Mutating an antibody Fv against a cysteine-rich CPCC domain-containing protein

The target was a cysteine-rich CPCC domain-containing protein from Oscillospiraceae.

Target sequence: MKMKCACCGQGTVAEEYDICPVCGWEKDNVQEKFIGFAGGANRLCLAEAREMFRETGYSDERSESEK

Starting heavy chain (HC) and light chain (LC), each numbered sequentially: VH: QVQLPESGPRLVKPSETLSLTCSVSGESISSRGAYWTWIRQHPGKGLEWIGNIRDSGRTYYSPSLKTRLTISIDTSKNQFYLRLNSATAADTAVYYCARGGGLRTRYEPDLGGMGVWGQGTTVTVSS VL: DIVMTQSPLSLPVTPGEPASISCRSSQSHLDDDEEPALDWYLQKPGQSPQLLIYLVSIRASGVPDRFSGSGSGTYFTLKISRVEAEDVGVYYCMQIGPYYNTFGQGTKVEIK

Here is the predicted structure of the unmutated complex.
Amino acid sequence: MKMKCACCGQGTVAEEYDICPVCGWEKDNVQEKFIGFAGGANRLCLAEAREMFRETGYSDERSESEK
Amino acid sequence: QVQLPESGPRLVKPSETLSLTCSVSGESISSRGAYWTWIRQHPGKGLEWIGNIRDSGRTYYSPSLKTRLTISIDTSKNQFYLRLNSATAADTAVYYCARGGGLRTRYEPDLGGMGVWGQGTTVTVSS
Amino acid sequence: DIVMTQSPLSLPVTPGEPASISCRSSQSHLDDDEEPALDWYLQKPGQSPQLLIYLVSIRASGVPDRFSGSGSGTYFTLKISRVEAEDVGVYYCMQIGPYYNTFGQGTKVEIK
Repeated sequence: MKMKCACCGQGTVAEEYDICPVCGWEKDNVQEKFIGFAGGANRLCLAEAREMFRETGYSDERSESEK
Repeated sequence: QVQLPESGPRLVKPSETLSLTCSVSGESISSRGAYWTWIRQHPGKGLEWIGNIRDSGRTYYSPSLKTRLTISIDTSKNQFYLRLNSATAADTAVYYCARGGGLRTRYEPDLGGMGVWGQGTTVTVSS
Repeated sequence: DIVMTQSPLSLPVTPGEPASISCRSSQSHLDDDEEPALDWYLQKPGQSPQLLIYLVSIRASGVPDRFSGSGSGTYFTLKISRVEAEDVGVYYCMQIGPYYNTFGQGTKVEIK
């Protein structure tokens, strides 16, 4: 079943470990329930990734060359 | 089997920097998703979380210690470090390092907390 | 800053009886559908701490099934269904936040 990305609310993902095409967040049911937990599929916890998305448009840091 | 011996001076003078090393064996300190943690326990008291560092170098610090605290990693030595500036008697404690987290994979998801702990090292801050 | 408060601070038990330890968070800044992550640790006399429960309710490898964790929001519980002599020690909860973690003050479990 398709649903909106938990990080950005814009992209569409369907299954756990799908990567959001908009912000790059990898769907992780544990990190999406426990938003302060950084031990899952993504380097940042969901709370941090949401802040990163608001600032940069991506769920995690980008290299300097990608600006 | 992962082991995490702590090392460093057992006596630190007030105002000096408290410096400890955690040597990681049985696993690369660069393991994806792992976080390397410092915890301390004051005499007769409970556990206090100090901070951790991820394989990426990203650090997370206790608010009460943040202004004096640096946690760093040396991947070539497979070690991570604690530096606590301007030591006082209140920093006297047993210091532990611990390994938590881990990268989830479709084969072996590892979402646990701090599953491996060092034996602890006592640091006394006294003149 | 988040403070974790455990109750009771001292828990004398009789072997074979159940035991329960609570852990309460001072604040919750989470949205309605979000939960704080929380671990439980045991420090047996003379030993380093060991992980019992992570993510509120998941037992760590090798932990007996007499230990269970539950809770949500600001209130969490560790239960031991039948206390054994080897269960003595100090139990700590730890909240996992997005920016820092916090231990509770500990609950000392000892045999009456």

All structures and all changes in binding came from prediction, not from experiment.

The first mutant combined HC R104K with LC E35D and A37M. In CDR-H3, HC Arg104 formed salt bridges with target Glu16 and Asp28 and a hydrogen bond with Tyr17. In CDR-L1, LC Glu35 and Ala37 both lay against target Phe34. Predicted binding was reduced, so the starting design remained the reference, the best design so far. The mutant could not be placed reliably on the target, leaving the cause unknown.

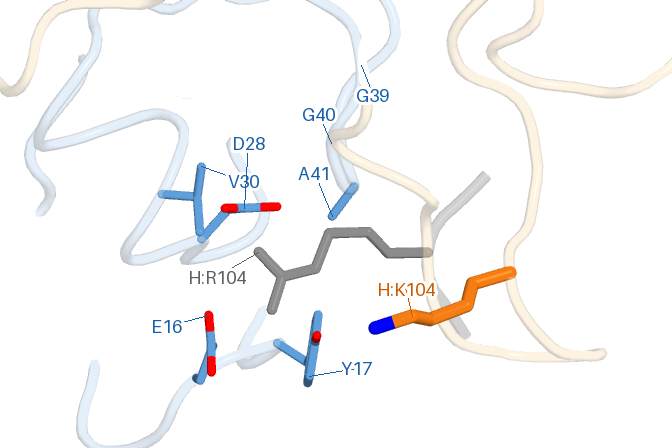
HC R104K overlaid on the reference pose near target Glu16, Tyr17 and Asp28, with the old side chain gray, the new one orange and target residues blue. In every panel, a dashed line is a polar contact in that particular model; a bond that most other predictions lack is treated as absent in the text.

Next came HC Y60H and M114I. HC Tyr60, in CDR-H2, leaned on target Glu48 and hydrogen-bonded to it, while HC Met114, in CDR-H3, made no lasting contact. Computed binding went up, and this mutant became the reference. HC His60 kept the hydrogen bond, HC Ile114 stayed clear, and HC Arg58 gained packing against target Glu48 and Glu61. The smaller ring may have made room for that arginine, though neither mutation was tested alone.

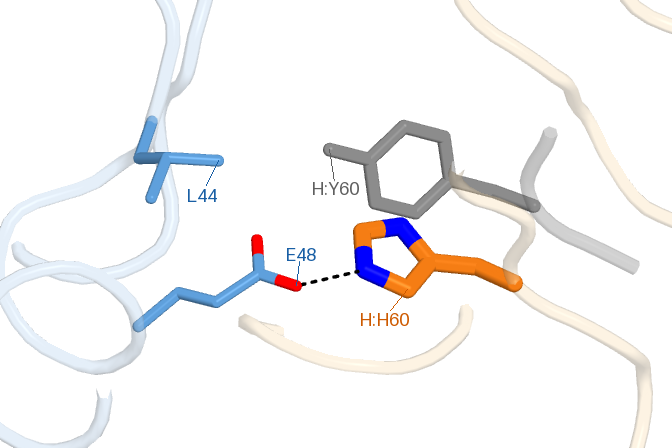
HC Y60H beside target Leu44 and Glu48.

HC Y35F in CDR-H1 was paired with LC L55F in CDR-L2. The tyrosine had touched target Ala38, and the leucine target Phe34 and Phe37. The pair was predicted to destabilize the complex and was dropped. HC Phe35 added target Phe37 and Gly39 to its contacts and LC Phe55 added target Val30, but the antibody shifted, suggesting that the new rings did not suit the earlier fit.

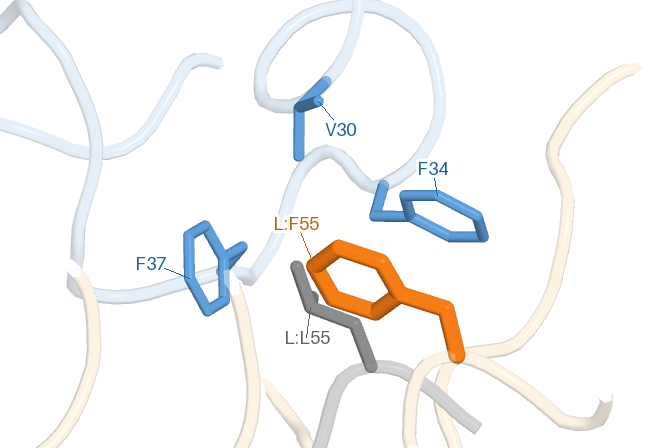
LC L55F with target Val30, Phe34 and Phe37.

HC G102A and LC Y99N altered a CDR-H3 glycine that grazed target Gly39 and Gly40 and a CDR-L3 tyrosine hydrogen-bonded to target Glu51. Computed binding went down sharply, and the reference stood. HC Ala102 and LC Asn99 made only marginal contact. Asparagine was probably too short to keep the hydrogen bond, although the alanine may also have contributed.

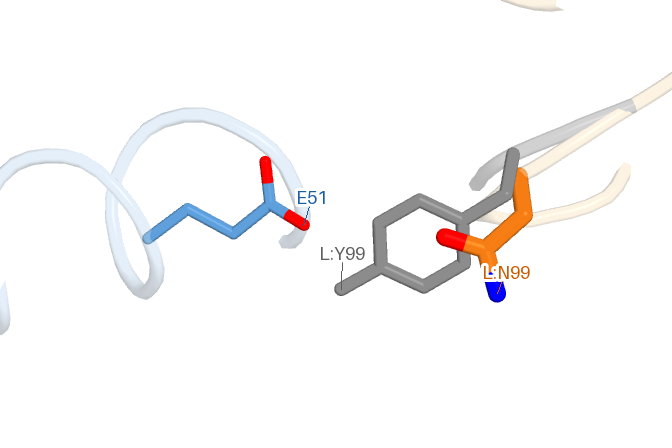
LC Y99N near target Glu51, with the reference overlaid on the mutant's pose.

HC H60Y restored tyrosine in place of the histidine bonded to target Glu48, while LC V56I enlarged a CDR-L2 residue that brushed target Phe34. Predicted binding was reduced, and neither was kept. LC Ile56 packed against Phe34, but HC Tyr60 made no hydrogen bond to Glu48, whose salt bridge passed from HC Arg58 to HC Arg54. That rearrangement may have outweighed the added packing.

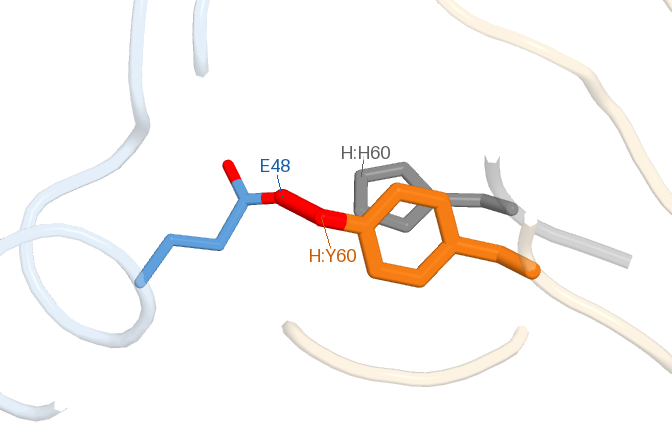
HC H60Y next to target Glu48.

Another mutant carried HC T105D and LC P98L. HC Thr105, in CDR-H3, skimmed target Tyr17, and LC Pro98, in CDR-L3, rested on target Gly36 and Ala47. Computed binding went down, leaving the reference in place. HC Asp105 found no stable partner, and LC Leu98 met target Ile35 in a shifted pose. The compact, rigid proline may have seated its loop better than leucine could.

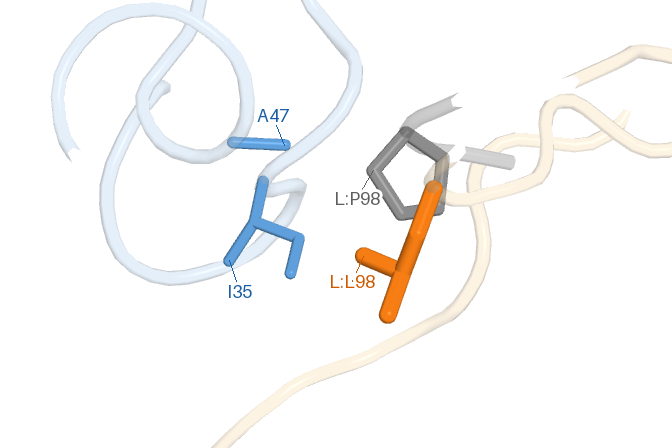
LC P98L near target Ile35 and Ala47, with the reference overlaid on the mutant's pose.

HC R104M and T105F were then combined with LC E35D. HC Arg104 engaged target Glu16, Tyr17, Asp28, Val30 and Gly40, HC Thr105 just reached Tyr17, and LC Glu35 lay along target Lys33 and Phe34. The set was predicted to destabilize the complex and was discarded. LC Asp35 kept its contacts and added a salt bridge to Lys33, whereas neither new HC residue held the target. The likely cost was losing CDR-H3 contacts without replacing them.

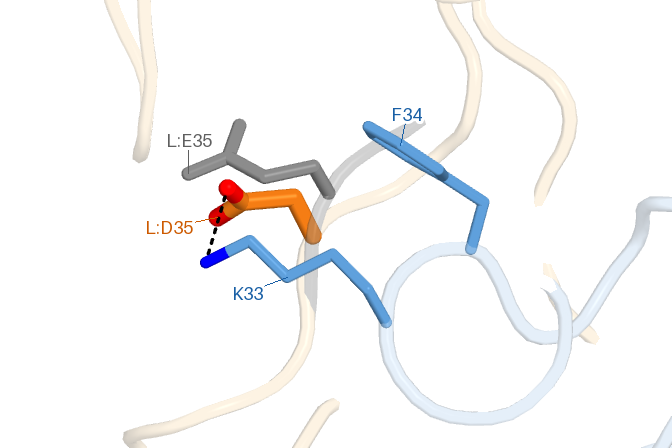
LC E35D alongside target Lys33 and Phe34.

LC L30E, P36R and L55G changed residues facing a hydrophobic patch. In CDR-L1, LC Leu30 touched target Ile35 and LC Pro36 grazed target Phe34, while LC Leu55 covered Phe34 and Phe37. Predicted binding was greatly reduced, and none was retained. No dependable pose emerged, but adding charges and removing a side chain beside nonpolar surface was plausibly costly.

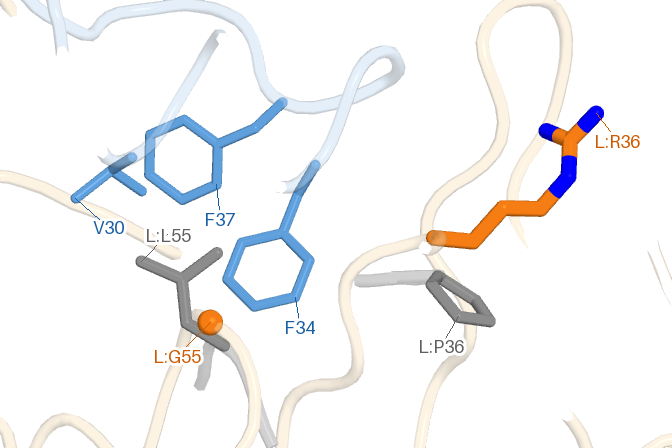
LC L55G and P36R with target Val30, Phe34 and Phe37.

LC P36F and G97S replaced residues in faint contact with target Phe34 and Gly36, respectively. Predicted binding was improved, and both entered the reference. LC Phe36 packed against target Ile35 as LC Leu30 lost that contact, and LC Ser97, in CDR-L3, remained peripheral. LC Glu35 gained a backbone hydrogen bond to Ile35, and LC Val56 settled against Phe34. A closer fit around the hydrophobic patch probably explained the pair's gain.

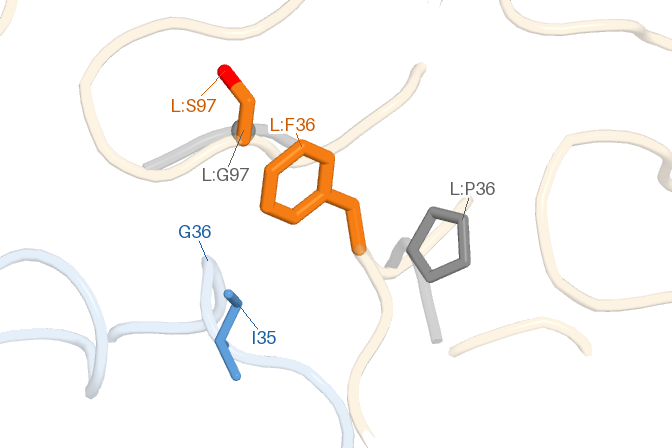
LC P36F and G97S beside target Ile35 and Gly36.

HC R54F, G102T and G112P followed. HC Arg54, in CDR-H2, hydrogen-bonded to the backbone of target Arg43, while the two CDR-H3 glycines scarcely reached target Gly39 and Phe37. Together the mutations were predicted to stabilize the complex, giving a new reference. HC Phe54 lay on target Ala38, HC Thr102 hydrogen-bonded to the Gly39 backbone, and HC Pro112 pressed against Phe37. HC Arg104 lost its salt bridges and its bond to target Tyr17, so the closer grip on this target loop apparently more than compensated.

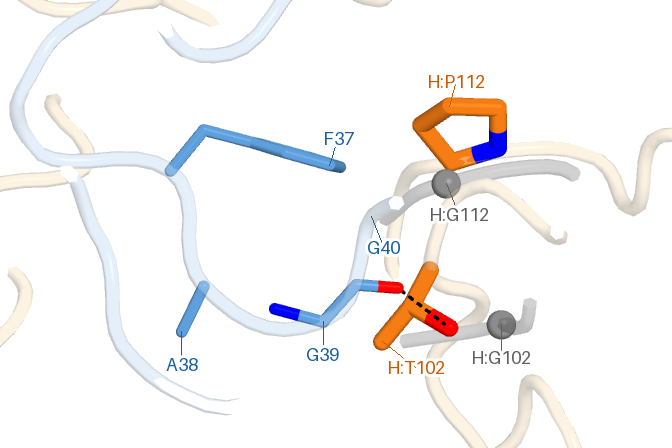
HC G102T and G112P along target Phe37, Ala38, Gly39 and Gly40.

In this background HC H60Y was tried with HC L111V. HC His60 still bonded to target Glu48, and HC Leu111, in CDR-H3, had no consistent partner. Predicted binding was essentially unchanged, so the reference was kept. HC Val111 stayed off the target, and HC Tyr60 this time both packed against Glu48 and hydrogen-bonded to it. Keeping the bonds to Glu48 may have mattered more than the choice of ring.

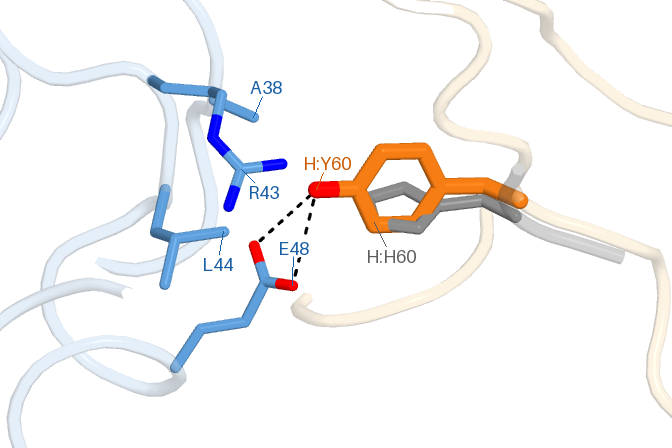
HC H60Y among target Arg43, Leu44 and Glu48.

HC R58D and LC L30E introduced two acids. HC Arg58, in CDR-H2, sat near target Arg43, touched Leu44 and formed a salt bridge with Glu48, while LC Leu30 was back against target Ile35. Computed binding went down steeply, and both were set aside. HC Asp58 paired with Arg43 but gave up Leu44 and Glu48, and LC Glu30 left Ile35. The new salt bridge seemingly could not repay those losses.

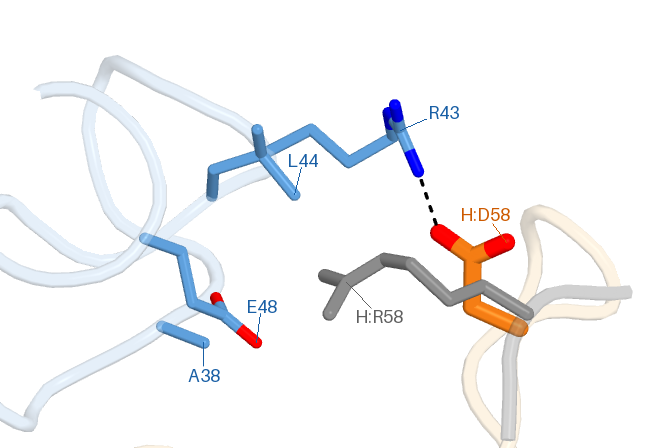
HC R58D with target Arg43, Leu44 and Glu48.

The next mutant joined HC R104V to LC E35Y and L55N. HC Arg104 by now had no persistent contact, LC Glu35 made backbone hydrogen bonds with target Lys33 and Ile35, and LC Leu55 lay against target Val30, Phe34 and Phe37. A large reduction in predicted binding ruled it out. HC Val104 reached Val30 and LC Tyr35 rested on Lys33 and Phe34, but the backbone bonds vanished, LC Asn55 disengaged and nearby packing loosened. Uncovering the hydrophobic patch was a likely cause.

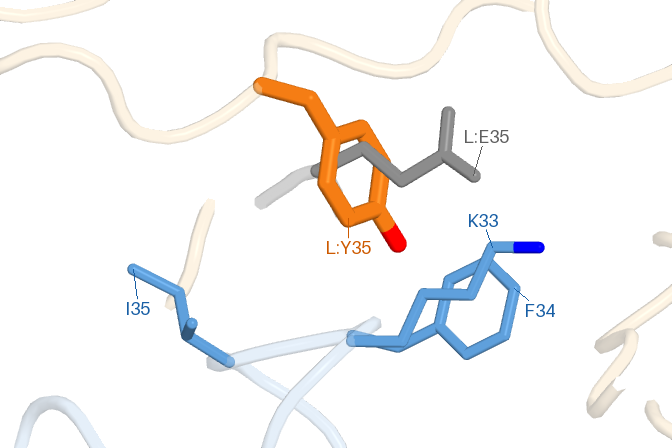
LC E35Y near target Lys33, Phe34 and Ile35.

LC D33W and P98H brought in aromatic rings. LC Asp33, in CDR-L1, brushed target Glu32 and Lys33, and LC Pro98 nestled against target Gly36, Cys45 and Ala47. These were predicted to destabilize the complex severely and were not adopted. The modelled placement was too uncertain to read, so crowding remained only a possible explanation.

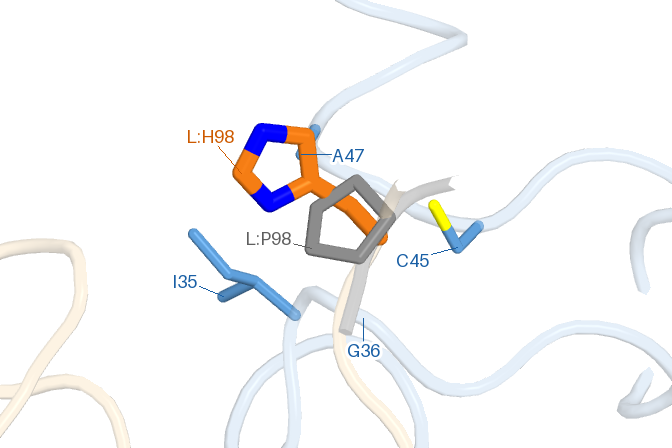
LC P98H beside target Gly36, Cys45 and Ala47.

LC F36M and P98L exchanged the ring on target Ile35 and the same proline for flexible hydrophobic residues. Computed binding went far down, and the reference held. Without a trustworthy pose, contacts offered no explanation. Every mutant lacking LC Pro98 had fared worse, hinting that its shape mattered, though each carried another mutation.

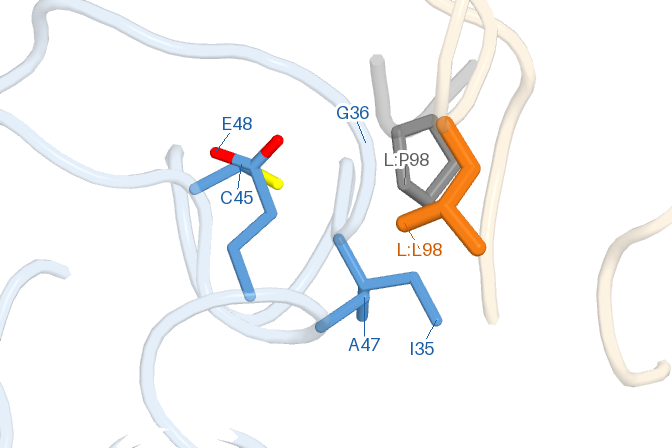
LC P98L with target Ile35, Gly36, Cys45 and Ala47.

HC R58Y and L103H replaced the arginine on target Leu44 and Glu48 and a CDR-H3 leucine that touched target Val30 and Phe37 and bonded through its backbone to Gly39. Predicted binding was about the same, and the reference stayed. HC Tyr58 kept Leu44 and hydrogen-bonded to Glu48, while HC His103 kept the packing and moved its backbone bond to target Gly40. Each seemed able to do its predecessor's job.

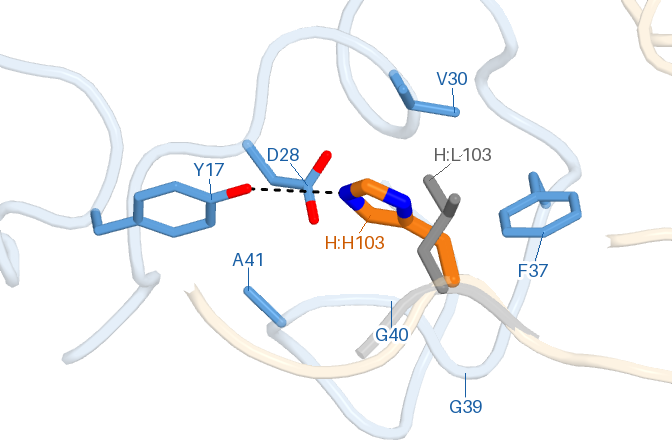
HC L103H among target Val30, Phe37, Gly39 and Gly40.

The best design carried HC R54F, Y60H, G102T, G112P and M114I with LC P36F and G97S. Its predicted binding was greatly improved over the start, and its interface was modelled with moderate confidence.

Final sequences: VH: QVQLPESGPRLVKPSETLSLTCSVSGESISSRGAYWTWIRQHPGKGLEWIGNIFDSGRTHYSPSLKTRLTISIDTSKNQFYLRLNSATAADTAVYYCARGGTLRTRYEPDLPGIGVWGQGTTVTVSS VL: DIVMTQSPLSLPVTPGEPASISCRSSQSHLDDDEEFALDWYLQKPGQSPQLLIYLVSIRASGVPDRFSGSGSGTYFTLKISRVEAEDVGVYYCMQISPYYNTFGQGTKVEIK

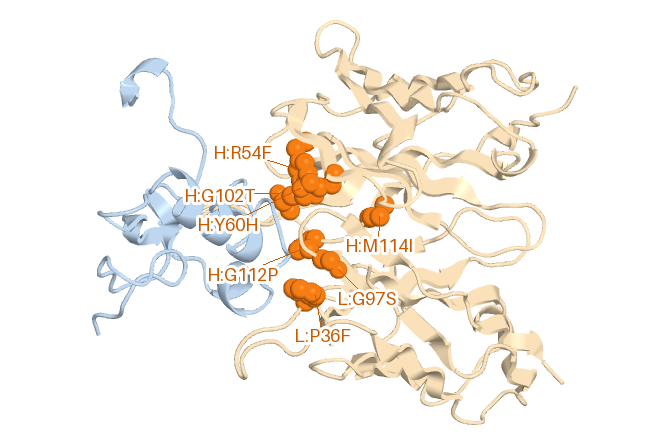
The whole final complex, with the target pale blue, the antibody pale orange and side chains that differ from the start as orange spheres.

The predictions favored close nonpolar cover of target Val30, Phe34, Ile35, Phe37 and Ala38, supplied by LC Leu30, Phe36, Leu55 and Val56 and HC Phe54, Leu103 and Pro112, with histidine tolerated at HC 103. They also favored hydrogen bonds to the target backbone from HC Thr102 and LC Glu35, and a compact proline at LC 98. Target Glu48 and Glu51 were best served by donors able to reach them: arginine or tyrosine at HC 58, histidine or tyrosine at HC 60, and tyrosine at LC 99.

Because mutations came in groups, the cautions were inferences too. The predictions argued against acids at LC 30 or HC 58, glycine, asparagine or phenylalanine at LC 55, bulk at LC 98, and a short side chain at LC 99. A new salt bridge did not rescue mutants that gave up established packing and hydrogen bonds.